Engineer: The target is a BRO family protein from Rhodobacterales, possibly a single domain of it: MSTFKFHNIELRTILIDGEPWFLAVDVCKAIGVTSRTAYQKLAADERSTVQRMYCGLQPGKPLVTINEQGLYRLTMRSNKSQAKEFQDWVTGTVLPAIRKDGG

The starting minibinder is: SIYFLMDYFDEYIPTDKEVEKSGKYSEKEKKRIKRMHDIFEEFVDTDDPKKKRRLAKELLKLLKEYRKANPDYYPEMTDRAIREMREILKNN

Predicted complex (target, then binder):
């Protein structure tokens, strides 16, 4: 699991079969929406789950992850300027770093 | 901070679907939980500071009621959510 910092938000990222998946709640923080609002908009193949202990958290219900396609769906549909900034940062910093360092 | 509250509502408050499937919530508690979700969603969404303060006050009241009604359900996390809401109101 990799963690990237966007302002005062930590974006937790997991590689599954070579593909990046992001914790949905971290994306929601970055773009300024609740997870309840965001999850309604995602397709089934854009969502998955991960155990909390894999993220270094105490046991509990699984955390929702979203893939790259889901991230773009949420950011492209947002009218908030922070969503565009976040999307540019993911494409310009996060994804290149994942590809360069082992992804 | 608001980020803790976003984690809290995502992880520690049952969703509307989980509440309906559970069978262990009274109709009064189901309504409270739905209202907590509705209020928090609107609180995060609005840019109007007057409306944001009003929603924060209502959410704090609901969190205190929820804490009392659910004393064994992640009490330390709910206590922290109450503290975070108080800090938001104090600083705004």

Analyst: All the structures and outcomes here come from computational prediction, and no binding has been measured.

Engineer: The binder's Tyr8, in helix 1, has no lasting contact with the target. Does Tyr8 to Trp weaken or strengthen the grip?

Analyst: It strengthens the predicted grip, so this mutant becomes the parent sequence. The contacts don't explain why: Trp8 makes no lasting contact either, and the binder's Asp10 loses a hydrogen bond to the target's Ser35.

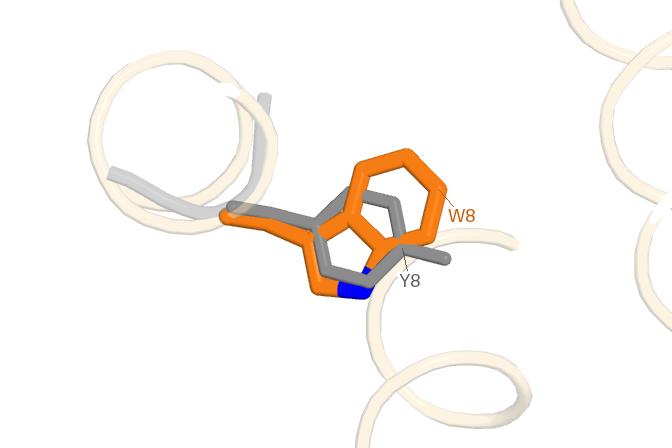
Tyr8 to Trp has no target residue near enough to draw; close-ups show the old side chain in gray, the new in orange and target residues in blue. Here and below, any dashes link polar atoms that lie close in one sampled model; the text goes by what most predictions agree on, which may be fewer bonds.

Engineer: The binder's Thr15, in a loop, grazes the target's Lys61, while its Phe40, in helix 3, rests against the target's Thr34. Does combining Thr15 to Trp with Phe40 to Tyr improve affinity?

Analyst: No, predicted affinity drops sharply, and the binder has no reliable placement. The bulky indole or the added hydroxyl might be hard to accommodate, but this pair can't tell us which.

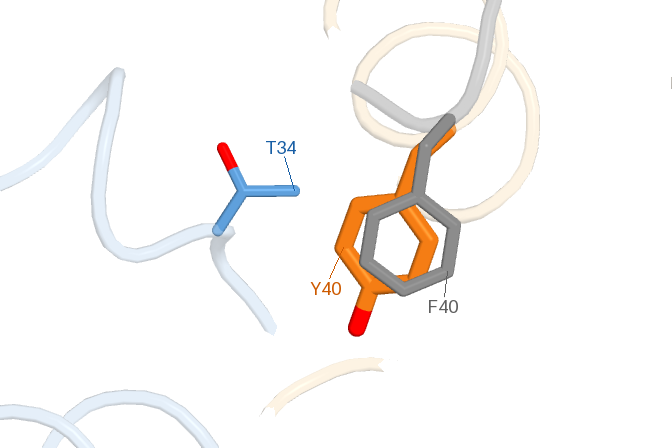
Phe40 to Tyr, overlaid on the parent's pose, with the target's Thr34.

Engineer: Does Phe40 to Asn alone, replacing that ring against the target's Thr34, sacrifice binding strength?

Analyst: Yes, a great deal of predicted strength is lost. Asn40 hardly reaches Thr34. The binder's Asp10 regains its bond to Ser35, while its Glu41 leans on the target's Arg36 and loses a hydrogen bond to the target's Thr37. A small amide probably can't replace the ring's nonpolar cover over Thr34.

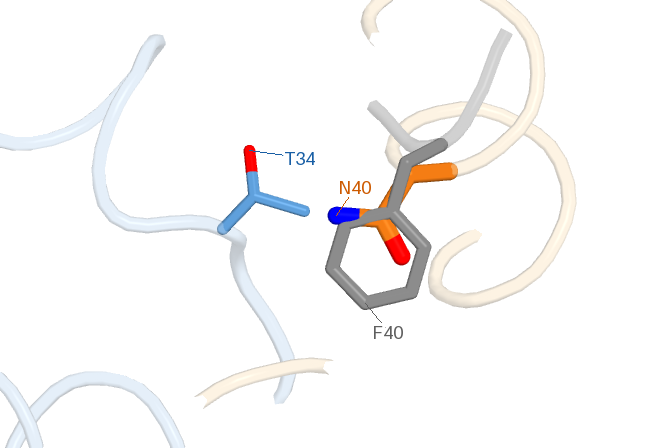
Phe40 to Asn, with the target's Thr34.

Engineer: The binder's Glu41, in helix 3, touches the target's Thr34, forms a salt bridge with Arg36 and hydrogen-bonds to Thr37. With Glu41 to Ala, does the binder become less sticky?

Analyst: No, it is predicted to be about equally sticky, and the parent sequence stays. Ala41 only brushes those residues. Perhaps glutamate's polar contacts barely repay the cost of shedding water, or alanine's preference for helices offsets their loss.

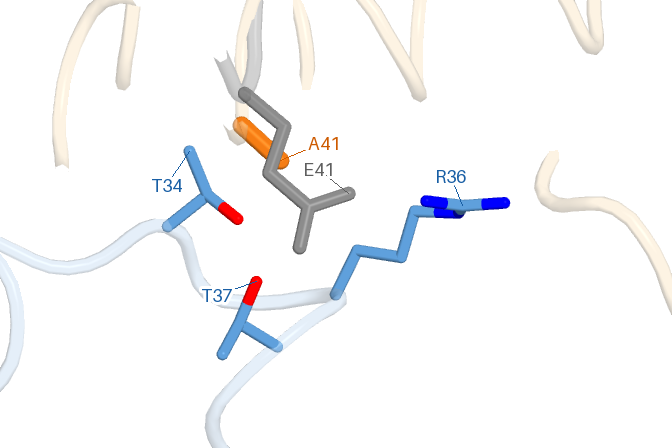
Glu41 to Ala, with the target's Thr34, Arg36 and Thr37.

Engineer: The binder's Asp38, also in helix 3, forms a salt bridge with the same Arg36. What's Asp38 to Leu likely to do to binding?

Analyst: Likely diminish it. Leu38 makes only glancing contact with Arg36. The binder's Lys34 is no longer close to that like-charged arginine, but any relief seems too small to make up for the lost salt bridge.

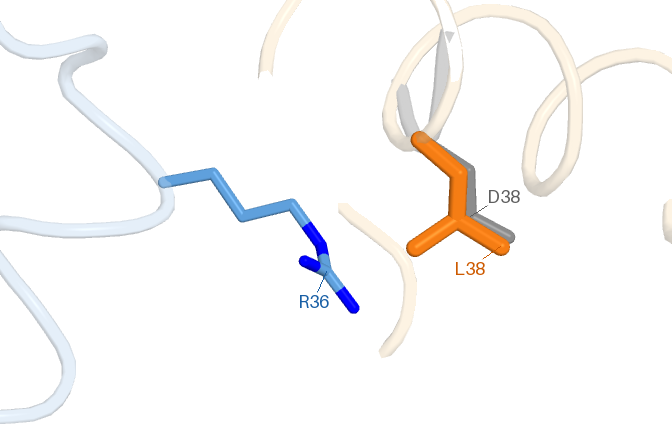
Asp38 to Leu, with the target's Arg36.

Engineer: In helix 1, the binder's Asp7 pairs with the target's Lys29 and lies near its like-charged Asp26. The binder's Asp10 touches Val25 and hydrogen-bonds to Tyr39, with a backbone hydrogen bond to Lys61. Do Asp7 to Asn and Asp10 to Gln together damage the interface?

Analyst: Yes, binding likely suffers badly, and no dependable arrangement of the complex emerges. Removing both negative charges near target lysines is a plausible cause, though neither mutation can be singled out.

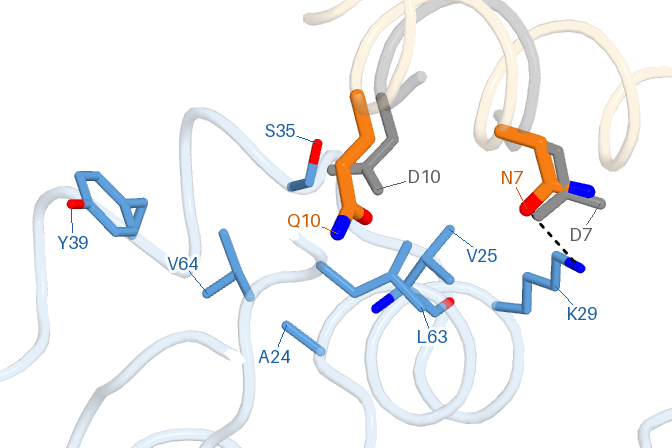
Asp7 to Asn and Asp10 to Gln, with target residues including Val25, Lys29, Ser35 and Tyr39.

Engineer: The binder's Met6, in helix 1, lies against Cys28 and Lys29 on a target helix. Does Met6 to Phe weaken or strengthen the grip?

Analyst: It strengthens the modelled grip, and Phe6 joins Trp8 in the parent sequence. The partners are still Cys28 and Lys29. A broad, rigid ring may cover the cysteine and the lysine's hydrocarbon stem better than flexible methionine does.

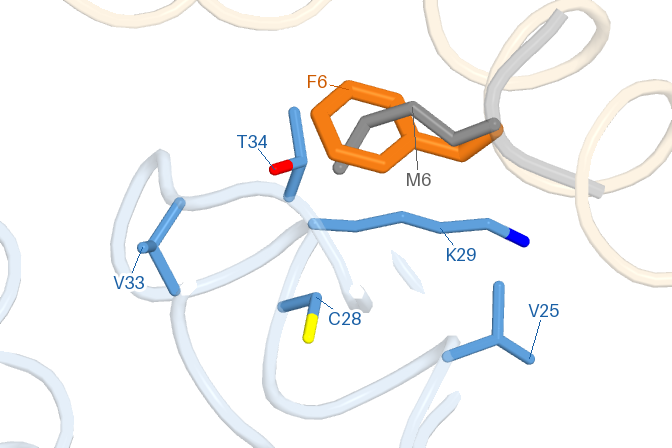
Met6 to Phe, with the target's Val25, Cys28, Lys29, Val33 and Thr34.

Engineer: One turn away, the binder's Tyr3 sits against the target's Asn8, Ile9 and Lys29. Does Tyr3 to Phe improve affinity?

Analyst: No, predicted affinity is steady, so Tyr3 stays. Phe3 keeps the same partners, which suggests the hydroxyl contributes little.

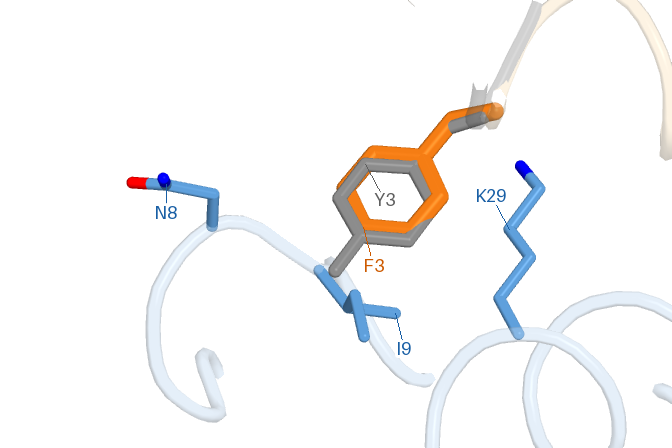
Tyr3 to Phe, with the target's Asn8, Ile9 and Lys29.

Engineer: Back at the binder's Phe6, against the target's Cys28 and Lys29, does Phe6 to Leu sacrifice binding strength?

Analyst: Yes, the predicted loss is large, and the binder's position becomes uncertain. Being hydrophobic is apparently not enough. Leucine branches and has less reach than methionine or phenylalanine, so it may fit this surface poorly.

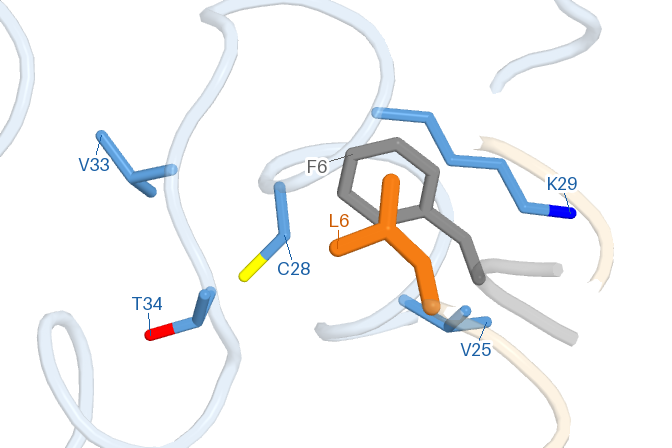
Phe6 to Leu, with the target's Val25, Cys28, Lys29, Val33 and Thr34.

Engineer: The binder's Val44, in helix 3, nestles against the target loop of Gly32, Val33 and Thr34, and has a backbone hydrogen bond with the target's Lys80. With Val44 to Arg, does the binder become less sticky?

Analyst: Yes, far less sticky in the prediction, with no trustworthy docking. A long, charged side chain probably crowds a spot suited to a compact nonpolar one, and nearby Lys80 may repel it.

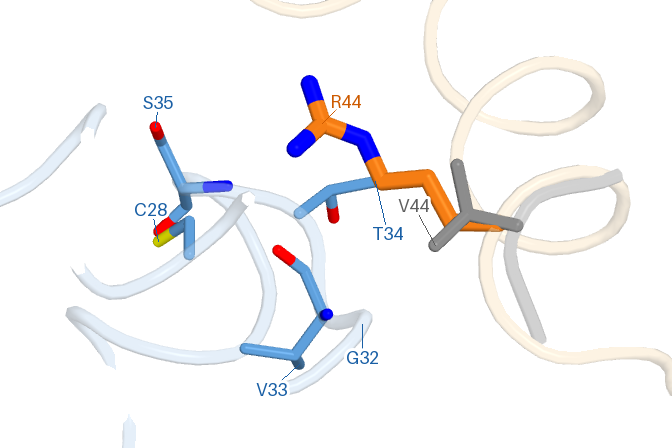
Val44 to Arg, overlaid on the parent's pose, with the target's Cys28, Gly32, Val33, Thr34 and Ser35.

Engineer: The binder's Asp7 still pairs with the target's Lys29, close to Asp26. What's Asp7 to Trp likely to do to binding?

Analyst: Likely diminish it greatly. The complex can't be modelled with confidence. Tryptophan would remove any repulsion from Asp26, but it can't form the salt bridge, which seems to matter more.

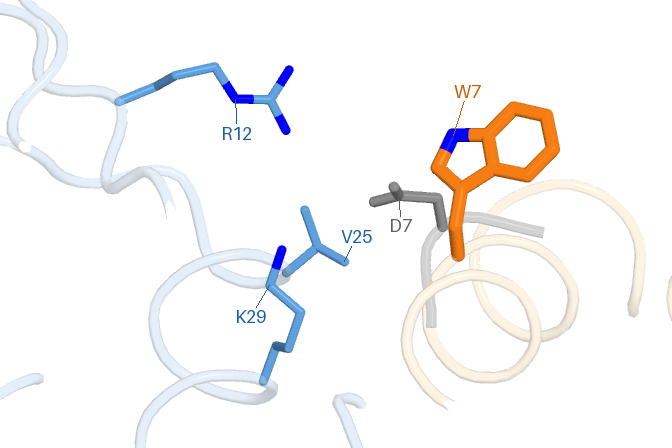
Asp7 to Trp, with the target's Arg12, Val25 and Lys29.

Engineer: The binder's Glu41 still meets the target's Thr34, Arg36 and Thr37. Does Glu41 to Asn damage the interface?

Analyst: Yes, binding likely suffers severely, and the binder finds no convincing position. Lost charge alone can't explain this, since alanine is tolerated, albeit in the parent sequence with Met6. Asparagine's low helix preference, with no salt bridge to compensate, might be responsible.

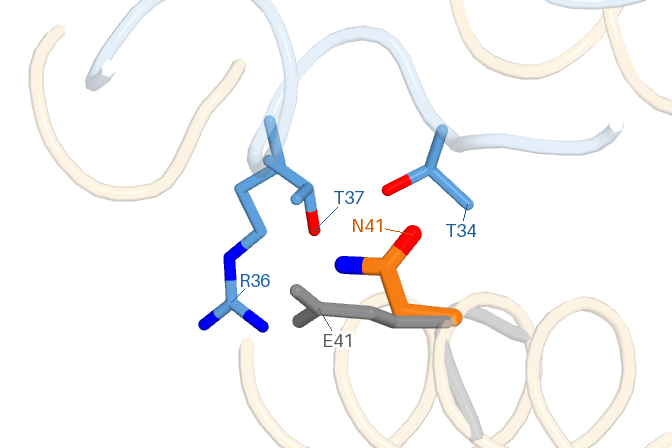
Glu41 to Asn, overlaid on the parent's pose, with the target's Thr34, Arg36 and Thr37.

Engineer: Does Tyr3 to Ala, removing the binder's ring from the target's Asn8, Ile9 and Lys29, weaken or strengthen the grip?

Analyst: It weakens the predicted grip greatly. Ala3 keeps only a faint contact with Lys29. A methyl group is probably too short to engage this patch.

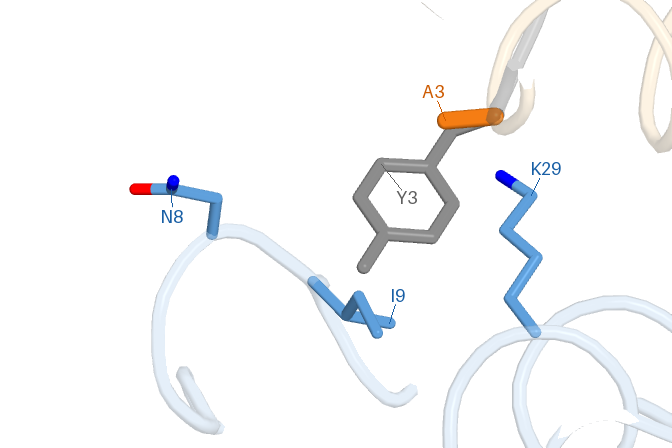
Tyr3 to Ala, with the target's Asn8, Ile9 and Lys29.

Engineer: And does Tyr3 to Asn, putting an amide in place of the ring against those same residues, improve affinity?

Analyst: No, computed affinity is about level, and the parent sequence keeps Tyr3. Asn3 lies against the target's Lys29 and hydrogen-bonds to the backbone of its Asn8. That bond may substitute for the ring's packing, an option alanine lacks.

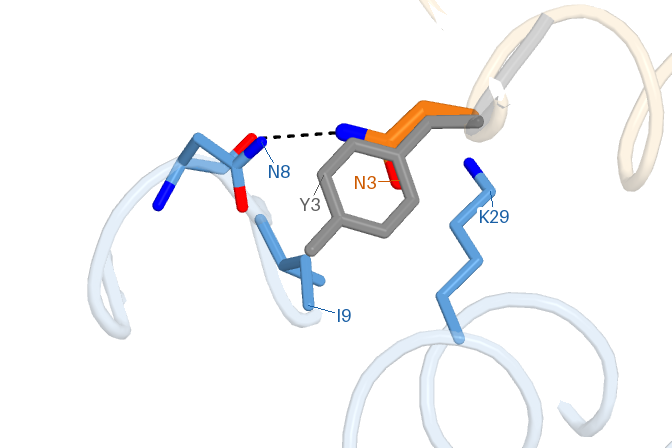
Tyr3 to Asn, with the target's Asn8, Ile9 and Lys29.

Engineer: The binder's Glu11, in helix 1, lies along the target's Arg52 and forms a salt bridge with it. Its Glu41 contacts Thr34, Arg36 and Thr37 as before. Does pairing Glu11 to Gln with Glu41 to Asp sacrifice binding strength?

Analyst: No, predicted strength improves, and both mutations enter the parent sequence. Gln11 hydrogen-bonds to Arg52 and touches the target's Leu63. Asp41 keeps glutamate's contacts, including the salt bridge asparagine can't make, and adds a hydrogen bond to Thr34. Either mutation, or both, could account for the gain.

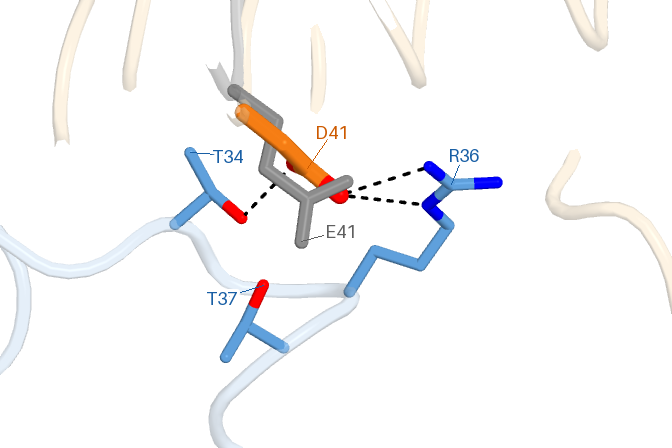
Glu41 to Asp, with the target's Thr34, Arg36 and Thr37.

Engineer: With Asp7 to Leu, replacing the binder's salt bridge partner for the target's Lys29, does it become less sticky?

Analyst: Yes, it is expected to be much less sticky, and its placement is unresolved. Leucine is far smaller than tryptophan yet also fares badly, which points to the missing carboxylate more than to bulk.

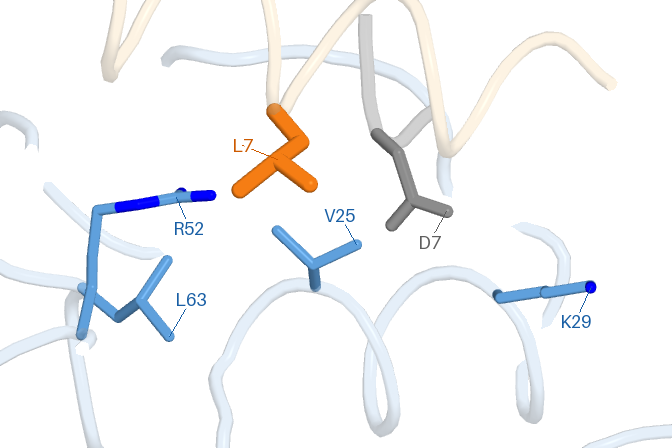
Asp7 to Leu, with the target's Val25, Lys29, Arg52 and Leu63.

Engineer: The binder's Asp10 now touches the target's Val25 and hydrogen-bonds to Ser35 and Tyr39, with a backbone hydrogen bond to Lys61. What's Asp10 to Ser likely to do to binding?

Analyst: Likely diminish it, so Asp10 stays. Ser10 keeps the Val25 contact but none of those hydrogen bonds. Its short hydroxyl probably can't bridge the partners that the carboxylate reaches.

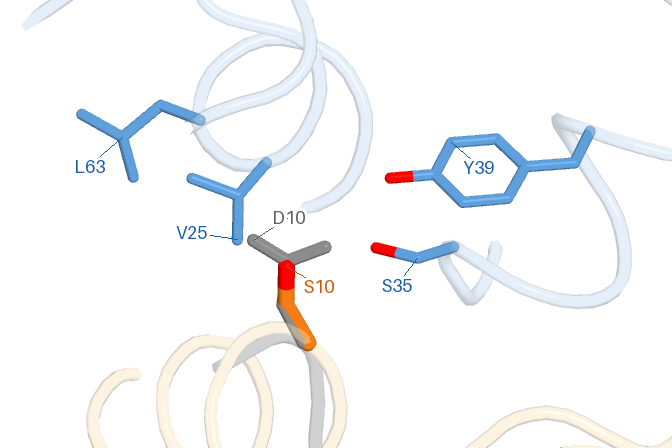
Asp10 to Ser, with the target's Val25, Ser35, Tyr39 and Leu63.

Engineer: Which design comes out best overall?

Analyst: The one carrying Met6 to Phe, Tyr8 to Trp, Glu11 to Gln and Glu41 to Asp. It is predicted to bind far better than the starting design, with a confidently modelled interface.

Its sequence is: SIYFLFDWFDQYIPTDKEVEKSGKYSEKEKKRIKRMHDIFDEFVDTDDPKKKRRLAKELLKLLKEYRKANPDYYPEMTDRAIREMREILKNN

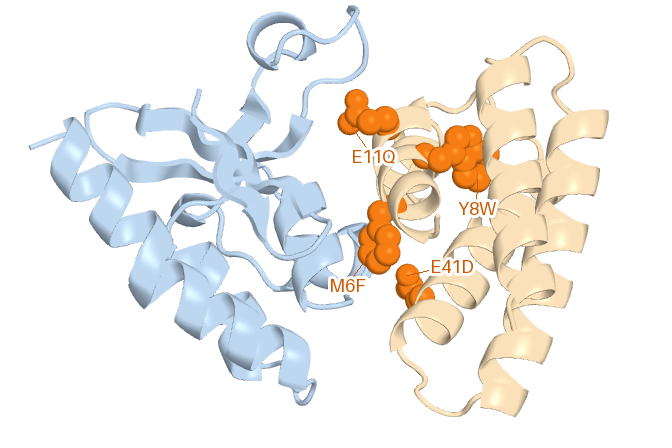
The final complex, with the target in pale blue, the binder in pale orange and side chains that differ from the start as orange spheres.

Engineer: What does this target want from a binder?

Analyst: The predictions favor nonpolar contacts alongside well-placed acids, mainly on binder helices 1 and 3. In helix 1, they favor Phe6 against the target's Cys28 and Lys29, Asp7 paired with Lys29, and Asp10 bonded to Ser35 and Tyr39. Position 3 accepts an aromatic ring or a hydrogen-bonding asparagine. Trp8 helps for reasons the contacts leave open.

In helix 3, they favor Phe40 and compact Val44 against the target loop around Thr34, and Asp38 facing Arg36. Asp41 is favored together with Gln11, which meets the target's Arg52, although alanine is tolerated at 41. The binder's Asp16 and Glu18 add salt bridges to Arg36 and Lys61, but no mutant tests them.

The predictions argue against alanine at binder position 3, leucine at 6, hydrophobic replacements for the acids at 7 and 38, serine at 10, asparagine at 40 or 41, and arginine at 44.